Student: The target is flavodoxin from Litoribrevibacter: MANITVVYGSVRGNAKTVAETATQLLNTLGHKAELVENPTAALLQSPEMDALLICTSTTGQGDIPQNLVGLYIDIQDKFPMMTNKKAGIIALGDSSYPNFCGAGEKFEELMYELQCGSVSRVTVDATETTQPMADAEPWLKEWATTL

The starting binder is a nanobody: QVQLQESGGGLVQAGGSLRLSCAASERLSSFEYMGWFRQGPGKEREFAAAINIATGNTYYADSVKGRFTISRDNDKNTVYLQMNSLKPDDTAVYYCAALPAPSSDPEERRKRRVYWGQGTQVTVSS

Predicted complex (target, then binder):
Amino acid sequence: MANITVVYGSVRGNAKTVAETATQLLNTLGHKAELVENPTAALLQSPEMDALLICTSTTGQGDIPQNLVGLYIDIQDKFPMMTNKKAGIIALGDSSYPNFCGAGEKFEELMYELQCGSVSRVTVDATETTQPMADAEPWLKEWATTL
Amino acid sequence: QVQLQESGGGLVQAGGSLRLSCAASERLSSFEYMGWFRQGPGKEREFAAAINIATGNTYYADSVKGRFTISRDNDKNTVYLQMNSLKPDDTAVYYCAALPAPSSDPEERRKRRVYWGQGTQVTVSS
């Protein structure tokens, strides 16, 4: 059992829906998952948090969605080390755009810089599905077993 | 060293407006994001607004969305925060923040840190 913080960054609401569903699934699998609406870098340093799940879209220009920009800047300021903690990333993208996973890539790189104990990412291509959680679910179940 | 100087804070009645300025000692193109965080009495510093310098895209915390507008003037190396329909809950020290553009060199990337201004007090009375 792990204490999991789930955060999301959404352009059109898809990443929020994925984060909500992922939170429910992780709890069904026997973890303690909580969706946090306005996360801060201090949350990442909490001794109660074992893992971070980031569910994020990417803007059409390859940038971080609105509700994660504050967190991204806050992390760069506080540099909360994630030694022995785990990070998962569900990156929602549209492969018709040239930098369609840019937000996920920025957070993945940042997790490595924080010396996160493990970092794993799945990419869900919006051009391939109208049900992105169904495409992410096999990865999420496997990721949950590593916690 | 990057220097950020805020101005434009003050006392205003609820429903009023203020415009904050943040002048940078370098060209804005040196930064990935510039923006504003705020810290109310007895609270942690929280995100308010940011602008991506390369794209011009703007970002807002839910608590200020629709009331605050961030903008910039590249020629003056300055970012602005227009604050309308101010509420007592907006009372805070407002800090300008600037995140340097990322380096392709991993060692330089690890040295990247946020620059902060000294802060400017905004007080909204009833």

Tutor: All structures and outcomes here are computed predictions, untested by experiment.

Student: Round one makes Y33→D in CDR1 and Y59→F in CDR2, numbering the nanobody sequentially. Both tyrosines hydrogen-bond to target D63 and touch V69; Y33 also meets Y72 and I73, and Y59 meets Q66. What is the impact on binding?

Tutor: Predicted binding drops sharply, and no reliable pose emerges. Both hydroxyls go, and an aspartate near D63 may be repelled, but neither edit is isolated.

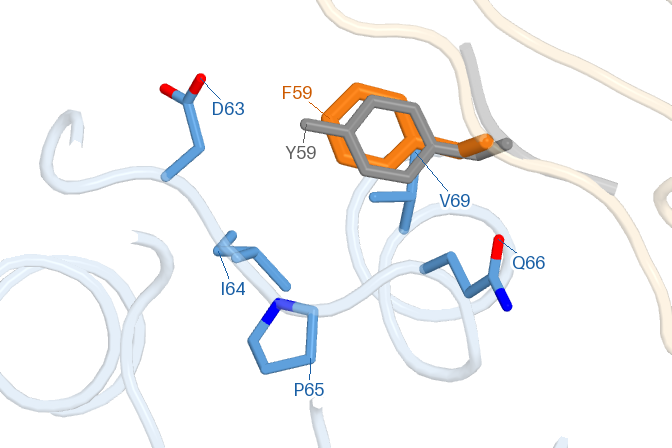
Y59→F beside target D63, Q66 and V69, with the old side chain gray, the new orange and the target blue. Here and below, any dashes link polar atoms that lie close in one sampled model; a bond that most other predictions lack is treated as absent in the text.

Student: Back on the starting parent, take E32→R, Y59→L and, in CDR3, L99→P. E32 forms a salt bridge with target K106, and L99 rests against target Y72 and Q76. Would this beat the parent?

Tutor: It is predicted to fall far short, with no dependable pose. Charge reversal, a lost ring or a constrained backbone could each be responsible.

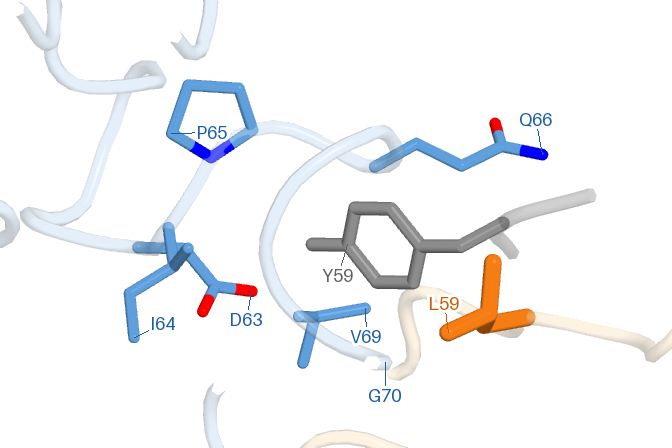
Y59→L near target D63, Q66 and V69.

Student: N52 in CDR2 hydrogen-bonds to target D63, and V114 in CDR3 touches target Q76 and D77. Would N52→A with V114→I hurt?

Tutor: Yes, it's predicted to hurt. I114 additionally reaches target I73, but A52 only grazes D63, and both binder tyrosines lose their bonds to it. Binder T55 gains one, apparently too little to repair that network.

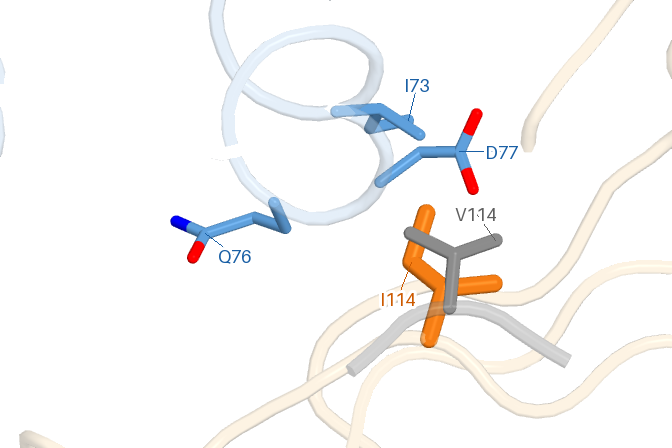
V114→I beside target I73, Q76 and D77.

Student: In CDR3, R109 brushes target E109 and E113, while R110 lies against E113. Should I prioritize R109→H with R110→Y?

Tutor: No particular reason; predicted binding is unchanged. H109 hydrogen-bonds to E113, Y110 hardly reaches it, and binder N57 loses its bond to target Q61. Gains and losses may cancel.

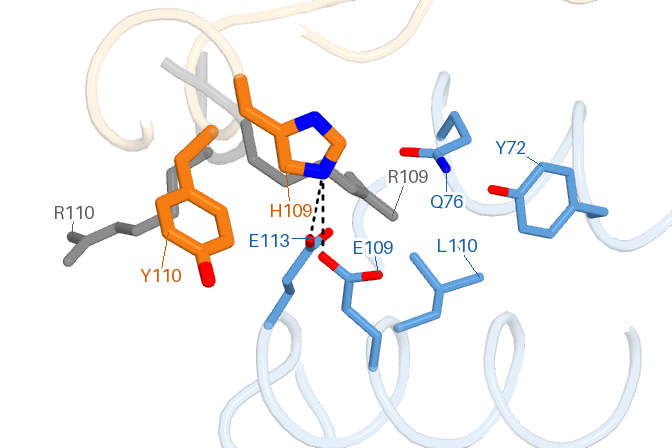
R109→H and R110→Y near target E109 and E113.

Student: Next come N57→S, P106→R and K111→R. N57 in CDR2 hydrogen-bonds to target Q61; the other two, in CDR3, have no lasting contact. Might this bind more poorly?

Tutor: No, it is expected to bind better, and becomes the parent. S57 only skims Q61 and R111 stays free, but R106 forms a salt bridge with target E109. Positive charge plausibly suits that acidic helix face, though the edits share the credit.

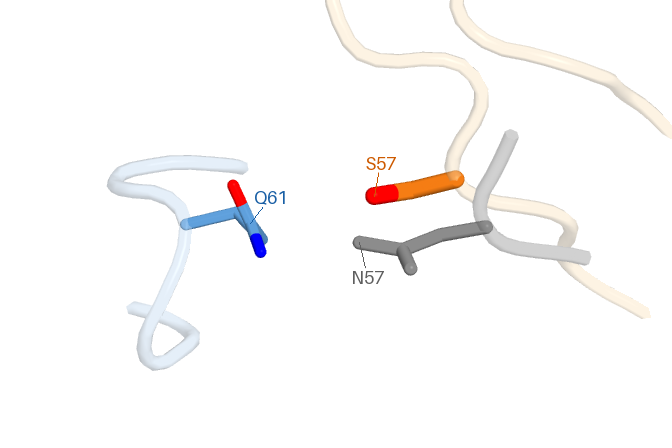
N57→S beside target Q61.

Student: Consider E32→Q, L99→T and R110→H, whose original partners are target K106, Y72 with Q76, and E113, respectively. Stronger or weaker than the parent?

Tutor: Much weaker, in the prediction. Q32 cannot form the salt bridge, T99 trades Y72 for I73, and H110 has no stable partner. Binder R106 and R45 also lose salt bridges, so weakened charge pairing may contribute.

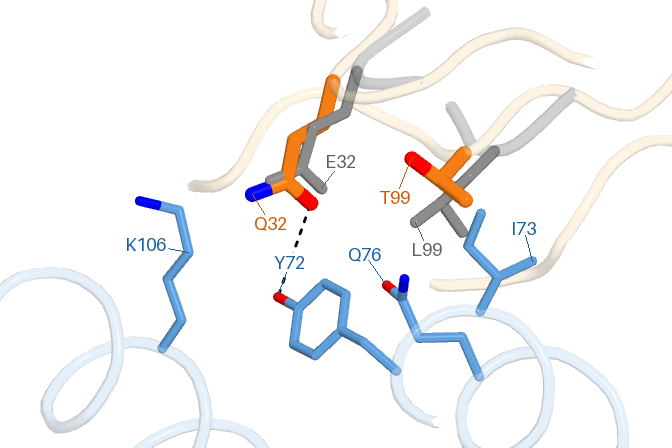
L99→T and E32→Q near target Y72, I73, Q76 and K106.

Student: What does Y33→G alone do? That tyrosine spans target D63, V69, Y72 and I73.

Tutor: Predicted binding decreases. Glycine holds no contact, the pose moves, binder N52 lets go of D63, and binder E32 ends up near that like charge. The ring probably anchors the binder's orientation.

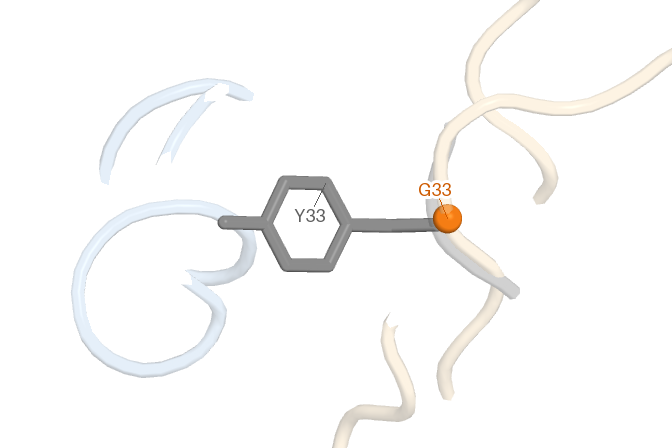
Y33→G, with the old binder laid onto the new pose and no target residue close enough to draw.

Student: T58 in CDR2 just grazes target Q66. Would T58→P beat the parent?

Tutor: Most likely yes, by the prediction, so it is carried forward. Proline also only grazes Q66, while binder E32 gains packing and a hydrogen bond with target Y72. A stiffer backbone may help position the neighbouring binder residues.

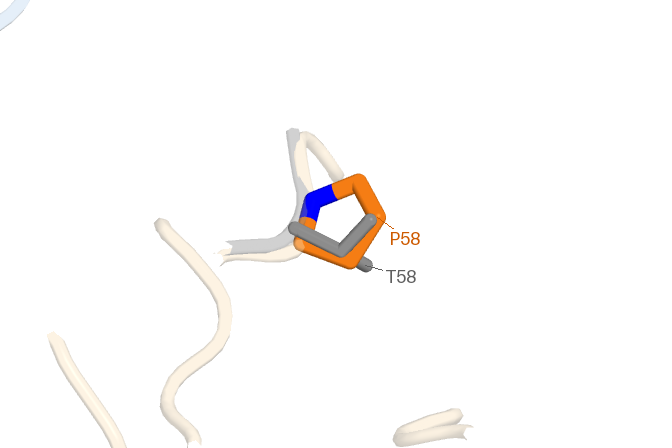
T58→P, with no target residue close enough to draw.

Student: In this parent, S57 hydrogen-bonds to target Q61, and Y59 bonds to D63 while packing against it, Q66 and V69. Would S57→A with Y59→F hurt?

Tutor: No real effect is predicted, and the parent stays. Both hydrogen bonds go, but F59 keeps the packing. The ring seems to matter more than its hydroxyl, which points toward Y33→D as round one's problem.

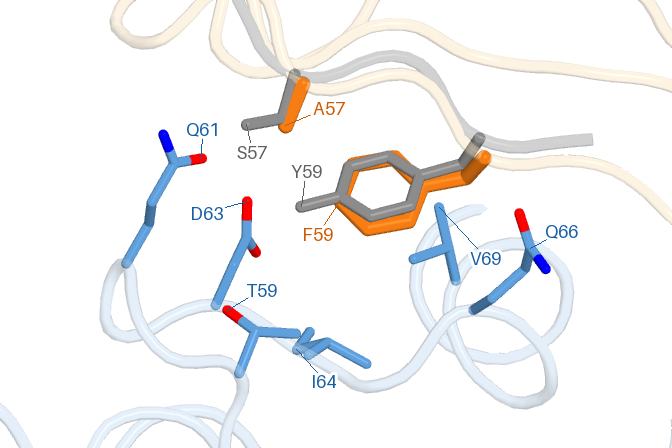
Y59→F and S57→A near target Q61, D63, Q66 and V69.

Student: Should I prioritize L99→I, where leucine meets target Y72 and Q76?

Tutor: No; predicted binding falls steeply. Isoleucine keeps both partners and adds target I73, while binder Y33 loses I73. The contacts hardly explain so large a drop; branching nearer the backbone may disturb a close fit.

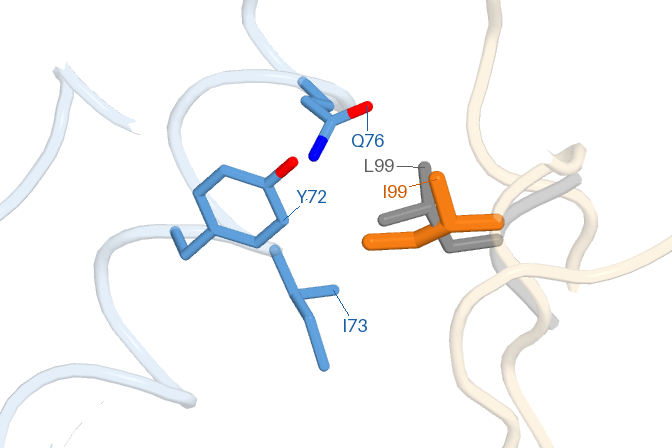
L99→I beside target Y72, I73 and Q76.

Student: A101 in CDR3 has no regular target partner. Might A101→K bind more poorly?

Tutor: No, predicted binding is similar, and the edit isn't kept. Lysine finds no partner either, so its charge probably has little to act on.

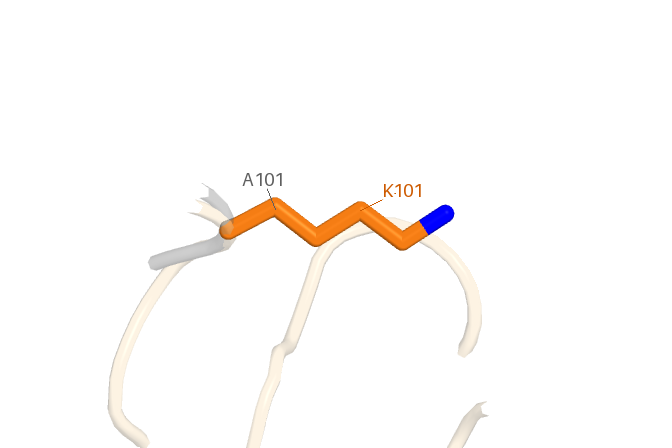
A101→K, with no target residue close enough to draw.

Student: R110 now only brushes target F79. Is R110→W stronger or weaker?

Tutor: Neither; it is modelled as equivalent, so the parent stands. Tryptophan settles against target E113, while binder E32 loses Y72. With tyrosine also tolerated earlier, this position looks permissive.

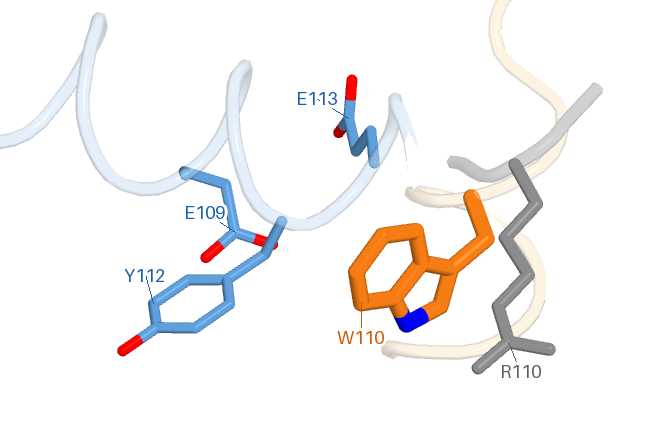
R110→W near target E109, Y112 and E113.

Student: What is the impact of F31→I in CDR1 with R113→N in CDR3? Neither residue holds a consistent contact in the parent.

Tutor: Predicted binding increases, making this the parent. Neither replacement engages the target steadily, but binder R111 now hydrogen-bonds to the backbone of target D77 and lies against F79, and binder Y33 packs against D63. The benefit is probably indirect, through loop arrangement, and can't be assigned to either edit.

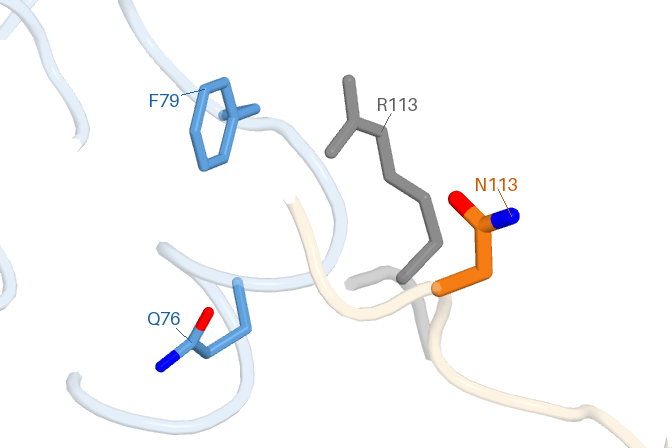
R113→N near target Q76 and F79.

Student: T55 in CDR2 touches target Q61, and L99 still meets Y72 and Q76. Would T55→D with L99→F beat the parent?

Tutor: It is expected to fall well short. D55 sits near the like charge of target D63, and F99 exchanges Y72 for I73. The pose shifts, and binder framework residue F47 loses target V69 and G70. Repulsion and excess bulk are both plausible causes.

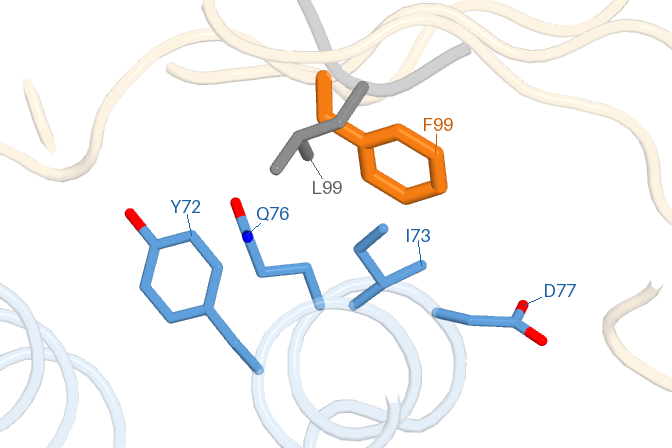
L99→F near target Y72, I73, Q76 and D77.

Student: Would L99→D with R109→Y hurt? The leucine has the same partners, and binder R109 now forms a salt bridge with target E109.

Tutor: Yes, it's predicted to hurt badly. D99 hydrogen-bonds to Q76 and touches I73 but leaves Y72. Y109 lies along target E109, Y112 and E113 without the salt bridge. Placing a charge in a largely nonpolar patch is probably costly, as may be losing the ion pair.

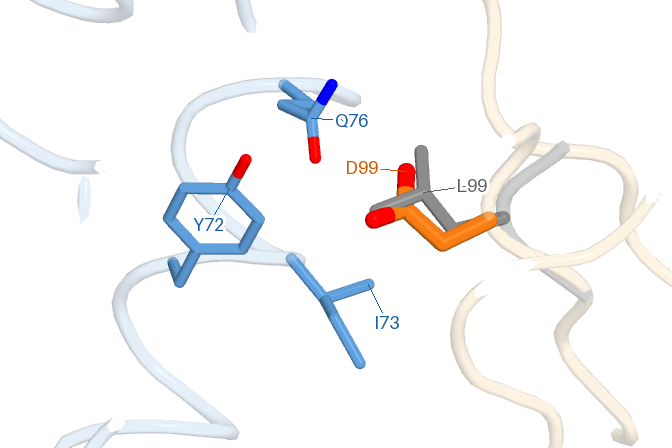
L99→D beside target Y72, I73 and Q76.

Student: Take Y33→P with A50→L. Y33 covers target D63, V69, Y72 and I73, while A50 in CDR2 skims V69 and I73. Should I prioritize this?

Tutor: No, predicted binding falls a long way. L50 packs against both its neighbours, but P33 retains only V69. The pose moves, breaking binder E32's bridge to target K106 and F47's packing. Losing the ring probably unseats the binder, and leucine may add crowding.

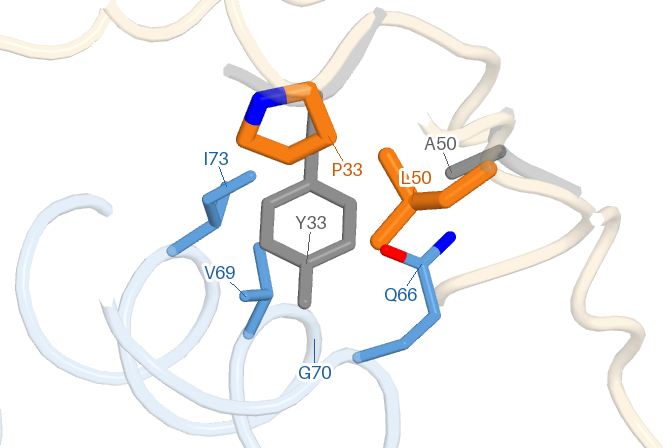
Y33→P and A50→L near target V69, G70 and I73, with the old binder laid onto the new pose.

Student: Which design comes out best overall?

Tutor: The round thirteen design, carrying F31→I, N57→S, T58→P, P106→R, K111→R and R113→N. It has a confidently modelled interface and is predicted to bind far better than the start: QVQLQESGGGLVQAGGSLRLSCAASERLSSIEYMGWFRQGPGKEREFAAAINIATGSPYYADSVKGRFTISRDNDKNTVYLQMNSLKPDDTAVYYCAALPAPSSDREERRRRNVYWGQGTQVTVSS

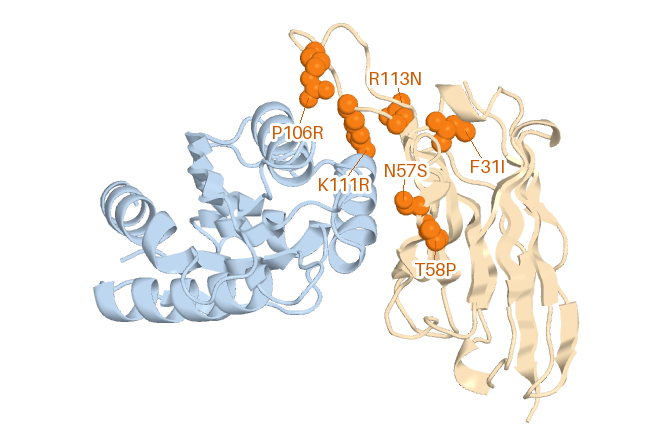
The final complex, target pale blue and binder pale orange, with side chains that differ from the start as orange spheres.

Student: What does this target want from a binder?

Tutor: The predictions favor close, mostly nonpolar packing along the target helix bearing V69, G70, Y72 and I73, supplied by binder Y33, F37, F47, L99 and V114. Tyrosine at 33 and leucine at 99 look especially important: every variant replacing either fares worse.

Target D63 favors neutral hydrogen-bond donors, namely binder Y33 and N52, with an aromatic ring at 59 alongside. Target D77 takes hydrogen bonds from binder W116 and R111. At the edge, the predictions favor opposite charges: binder E32 facing target K106, and a CDR3 arginine facing target E109. Proline at binder 58 helps despite minimal contact, while 101 and 110 tolerate change.

The predictions argue against putting acids near D63, removing the ring at 33, or altering the shape at 99, even as subtly as with isoleucine.